Student: What are the two sequences?

Tutor: The target is a bacterial CULT domain-containing protein: MLFVQPGLLPEETQKTEDKQQEKPSPTRYVCANCHTPVSDASCLLVIQGDSPNHYFANPDGLLFEILTFSWCQNLRDGSPSVWKDTWFAGYAWTVQYCSGCQIHMGWRYDGSTEPTRFYGIVRERLIEIEEKPD

The starting binder is a nanobody: QVQLQESGGGLVQPGGSLRLSCAASGRTISDDSVSWFRQAPGKEREFVAVALGGSGITFYADSVQGRFTVSRDDAKNTVYLQMNSLKPEDTAVYYCAIIVREDDGKAYWYWGQGTQVTVSA

Numbering runs sequentially along each chain, without an antibody scheme. All structures and outcomes here are computed predictions, not measurements.

Student: Where does the nanobody sit?

Tutor: It covers the target's loop around Cys34 and His35, the nearby Gly100 and Cys101, and the stretch from Ile129 to Lys132. CDR3 runs alongside that stretch, while CDR1, CDR2 and framework phenylalanines meet the loops. Binder Asp62 forms a salt bridge with target Arg76.

Student: What does proline in place of Leu52, in CDR2, do?

Tutor: It is predicted to diminish binding sharply. Leucine only grazes target Asn33, Cys34 and His35, yet the variant has no reliable pose. Proline may distort the CDR2 backbone.

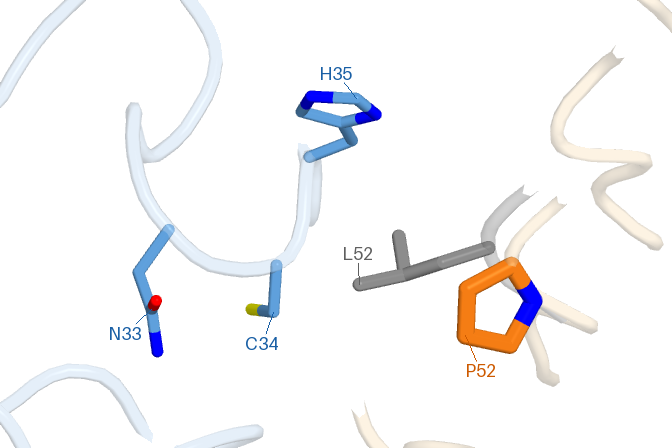
Proline in place of Leu52, overlaid on the earlier pose near target Asn33, Cys34 and His35, with the old side chain gray, the new orange and target residues blue. These views use one predicted model apiece and draw its polar contacts as dashes; the text counts only contacts that most of the models share.

Student: What about serine in place of Asp103 and leucine in place of Trp109, both in CDR3?

Tutor: The pair is predicted to boost binding and becomes the current lead. Neither residue at 103 contacts the target consistently. Tryptophan hydrogen-bonds to target Thr27 and Glu130 and lies against Ile129 and Glu131, whereas leucine just brushes Arg28 and Ile129. The pose shifts: binder Ser35 and Phe37 engage target His35, while contacts with target Pro37 disappear. That reseating may explain the gain, but neither edit can be credited alone.

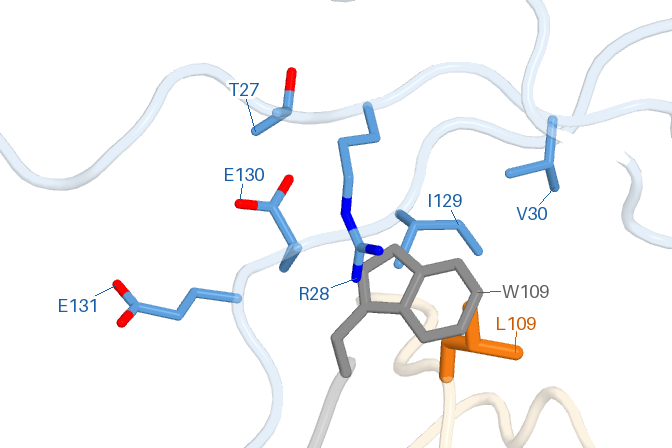
Leucine in place of Trp109, with target Thr27, Arg28 and Ile129 to Glu131.

Student: And tryptophan in place of Tyr108, in CDR3?

Tutor: That is expected to hurt badly. Tyrosine rests against target Glu130, Glu131 and Lys132, but tryptophan leaves the binder without a dependable placement. The larger ring may fit poorly there.

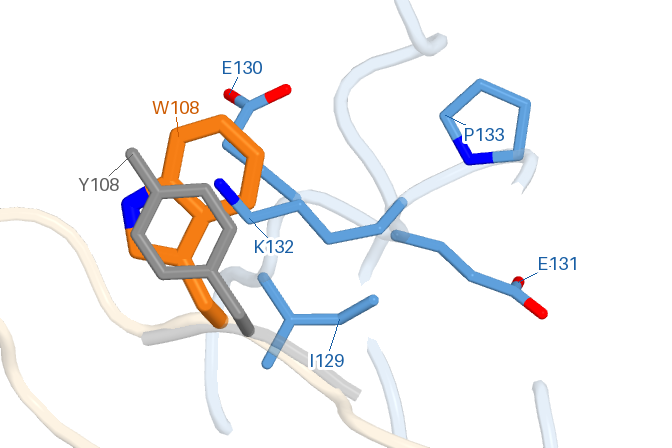
Tryptophan in place of Tyr108, beside target Ile129 to Pro133.

Student: How does tyrosine in place of Leu109 fare?

Tutor: It is a much poorer predicted binder. Leucine's light contact with target Arg28 and Ile129 gives way to an uncertain pose. Perhaps the shifted arrangement accommodates a ring poorly, although the starting pose holds tryptophan.

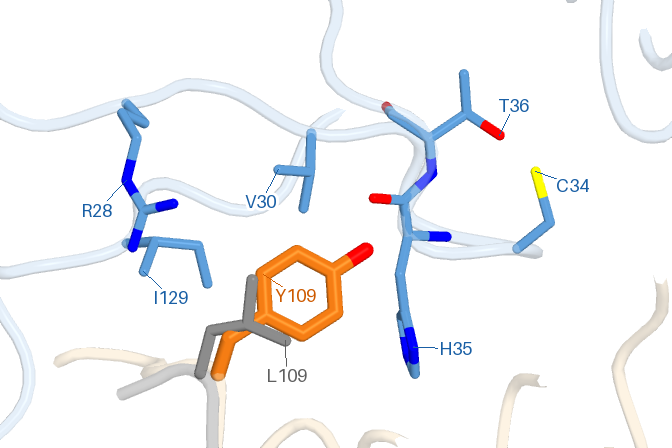
Tyrosine in place of Leu109, overlaid on the earlier pose near target Arg28, His35 and Ile129.

Student: What happens with arginine in place of Leu52?

Tutor: This edit is expected to enhance affinity, and it joins the current lead. Like leucine, arginine only skims target Asn33. Elsewhere, binder Glu102 gains a salt bridge with target Lys132, so the benefit may be indirect.

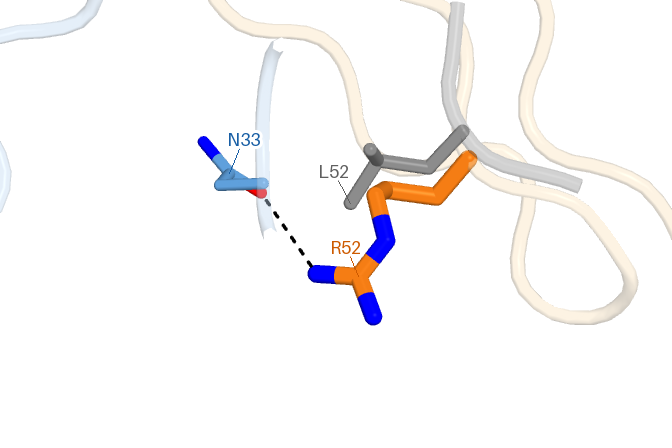
Arginine in place of Leu52, beside target Asn33.

Student: And lysine in place of Arg52?

Tutor: It is predicted to be neutral, so arginine stays. Lysine sits closer against target Asn33 and hydrogen-bonds to the backbone of Ala32 and Asn33, without an overall gain. Either long, positive side chain seems to serve.

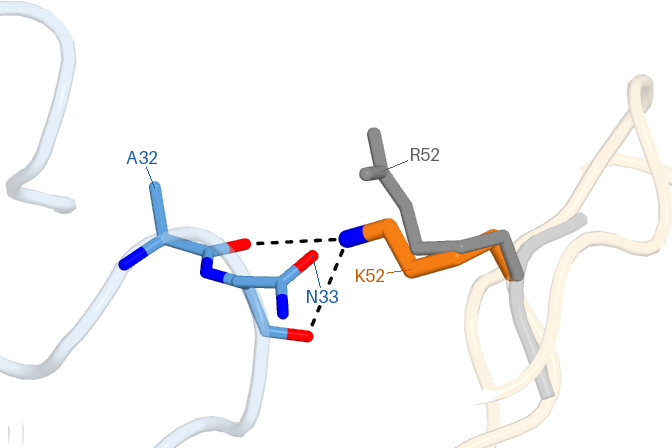
Lysine in place of Arg52, with target Ala32 and Asn33.

Student: What about glutamine in place of Arg52, with valine in place of Ala107 in CDR3?

Tutor: Together they are expected to reduce affinity greatly. Glutamine gains a hydrogen bond to target Asn33, and valine reaches target Ile127 while keeping alanine's backbone bond to Glu130. However, binder Glu102 loses its salt bridge. That may contribute, but the blame cannot be divided between the edits.

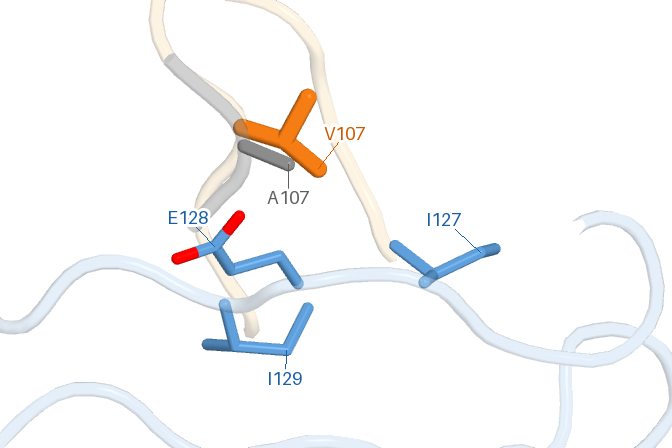
Valine in place of Ala107, near target Ile127, Glu128 and Ile129.

Student: How about arginine in place of Leu109?

Tutor: It is predicted to be strongly deleterious. In the current lead, leucine nestles against target Ile129, while arginine yields no trustworthy pose. A positive charge plausibly suits neither that hydrophobic neighbor nor nearby target Arg28.

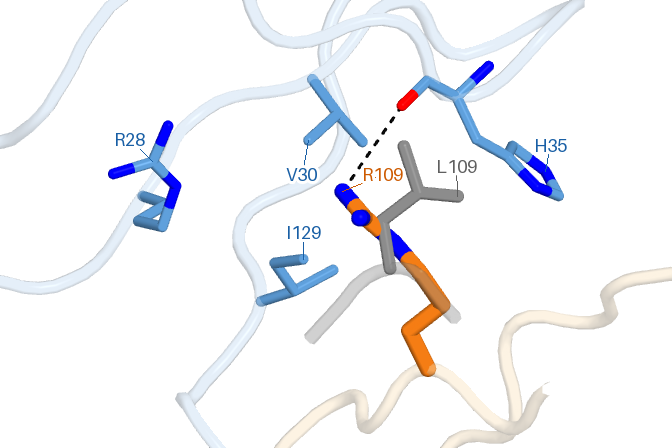
Arginine in place of Leu109, among target Arg28, Val30, His35 and Ile129.

Student: What do glutamate in place of Val50 and serine in place of Arg52 do to CDR2?

Tutor: They are predicted to diminish binding severely, and the pose becomes uncertain. Valine lies against target Cys34, where burying a charge could be costly. Arginine's slight contact with target Asn33 is also at stake, so either edit could be responsible.

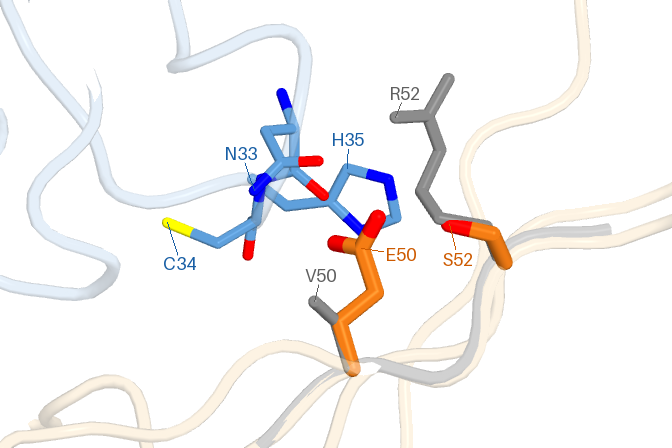
Glutamate in place of Val50 and serine in place of Arg52, overlaid on the earlier pose near target Asn33, Cys34 and His35.

Student: And leucine in place of both Ile98 and Tyr108, in CDR3?

Tutor: This is a far poorer predicted binder, with a different pose. Position 98 loses its faint contact with target His35. Position 108 keeps target Glu130 but loses Glu131 and Lys132. Leucine may cover that stretch less well than tyrosine, though this trial does not isolate it.

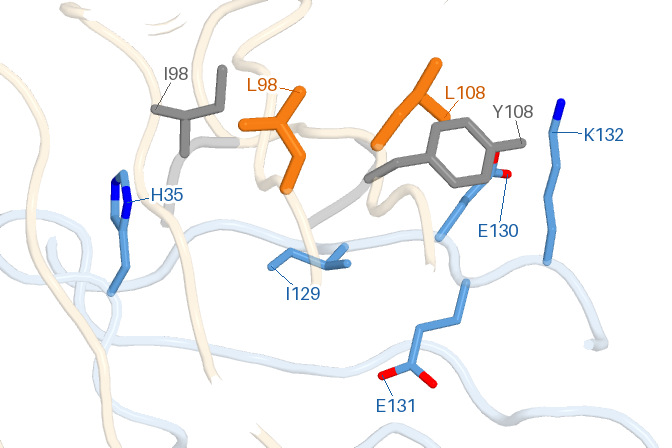
Leucine in place of Tyr108 and Ile98, with target His35 and Ile129 to Lys132.

Student: What about tyrosine in place of Ala97, at the base of CDR3?

Tutor: It is expected to hurt considerably. Both residues merely graze target His35, and binder Val50 loses contact with target Cys34. The added bulk may disturb neighboring packing.

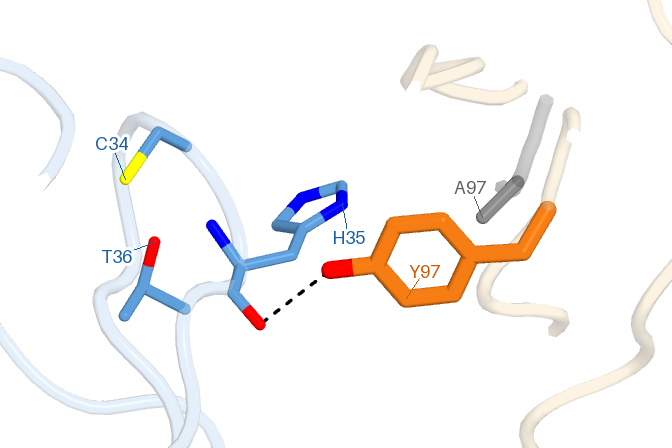
Tyrosine in place of Ala97, near target Cys34, His35 and Thr36.

Student: And asparagine in place of Ser35, in CDR1?

Tutor: That is expected to reduce affinity steeply. Serine fits against target His35 and hydrogen-bonds to it, while asparagine hardly reaches it. The pose shifts, and binder Ser33 takes over the bond. Binder Phe37 leaves target His35 and Thr36, and binder Phe47 trades target Cys34 for Pro37. The space seems tailored to serine.

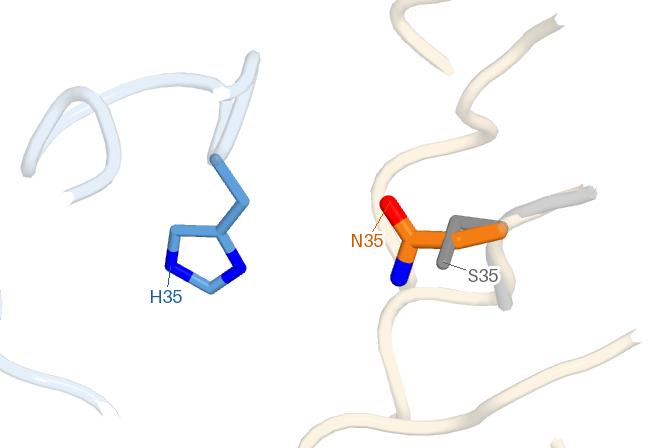
Asparagine in place of Ser35 beside target His35, with the old binder overlaid on the new pose.

Student: How does isoleucine in place of Leu109 compare?

Tutor: It is a poorer predicted binder. Both isomers contact target Ile129, but the salt bridge from binder Glu102 to target Lys132 disappears. Branching nearer the backbone may nudge CDR3.

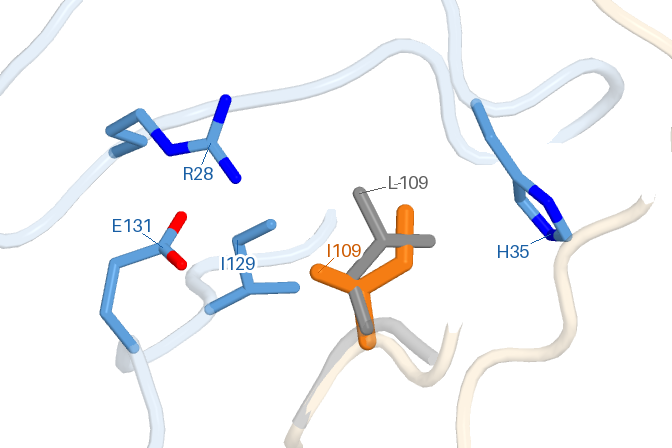
Isoleucine in place of Leu109, with target Arg28, His35, Ile129 and Glu131.

Student: What about asparagine in place of Ser33, in CDR1?

Tutor: It is predicted to be beneficial and enters the current lead. Serine scarcely meets target His35, whereas the longer amide hydrogen-bonds to the backbone of target Ala32 and Asn33. Binder Leu109 also gains contact with target His35, suggesting a snugger fit around this loop.

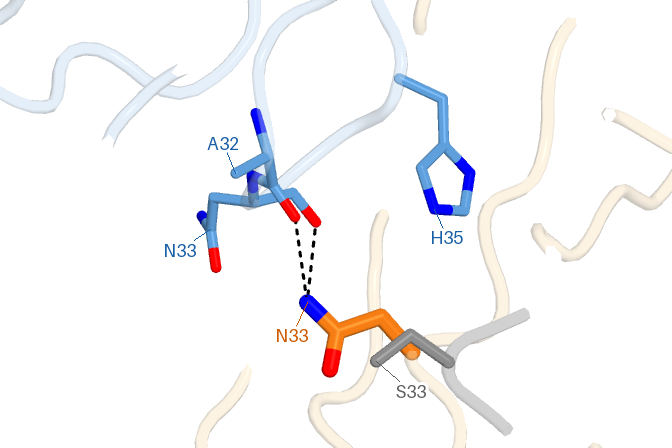
Asparagine in place of binder Ser33, with target Ala32, Asn33 and His35.

Student: And tyrosine in place of Arg52?

Tutor: It is predicted to diminish binding markedly. Arginine now hydrogen-bonds to target Asn33; tyrosine does too, and adds packing there. But binder Leu109 loses target His35. The rigid ring or the missing charge may unsettle the wider fit.

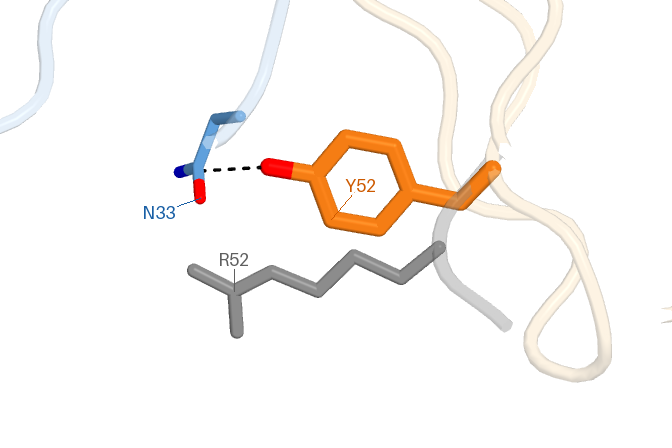
Tyrosine in place of Arg52, beside target Asn33.

Student: What about glycine in place of Ser35, with arginine in place of Glu102 in CDR3?

Tutor: The pair is predicted to be highly deleterious, leaving no credible pose. Glycine removes the hydroxyl that bonds to target His35. Glu102 now only brushes target Lys132, but arginine could repel that lysine. Either or both may matter.

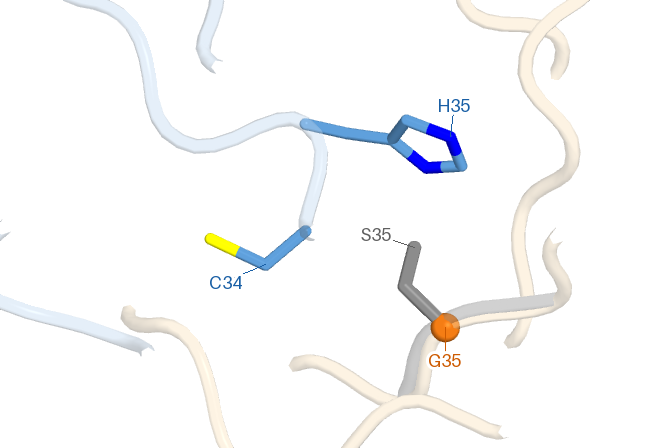
Glycine in place of Ser35, overlaid on the earlier pose near target Cys34 and His35.

Student: Which design comes out best overall?

Tutor: The one carrying Asn33, Arg52, Ser103 and Leu109. It is a far better predicted binder than the start, with a confidently modelled interface: QVQLQESGGGLVQPGGSLRLSCAASGRTISDDNVSWFRQAPGKEREFVAVARGGSGITFYADSVQGRFTVSRDDAKNTVYLQMNSLKPEDTAVYYCAIIVRESDGKAYLYWGQGTQVTVSA

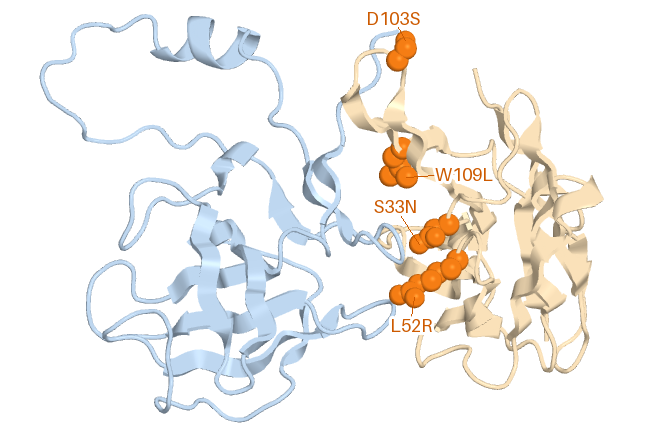
The final complex, with the target pale blue, the binder pale orange and side chains that differ from the start as orange spheres.

Student: So what does this target want from a binder?

Tutor: The predictions favor a close fit around the target's Ala32 to Thr36 loop. That means binder Asn33 bonding to its backbone, small polar Ser35 at target His35, and a long, positive residue at binder position 52. Binder Phe37, Phe47, Val50 and Phe59 supply hydrophobic packing, and Asp62 pairs with target Arg76, though only Val50 among these is varied.

In CDR3, they favor Ile99 and Leu109 against target His35 and Ile129, Ala107's backbone bonded to target Glu130, and Tyr108 and Tyr110 along the stretch ending at target Lys132.

On the binder, they disfavor proline or tyrosine at 52, asparagine at 35, tyrosine at 97, tryptophan at 108, and tyrosine, arginine or even isoleucine at 109. Extra local contacts do not guarantee better predicted binding, especially when contacts elsewhere are lost.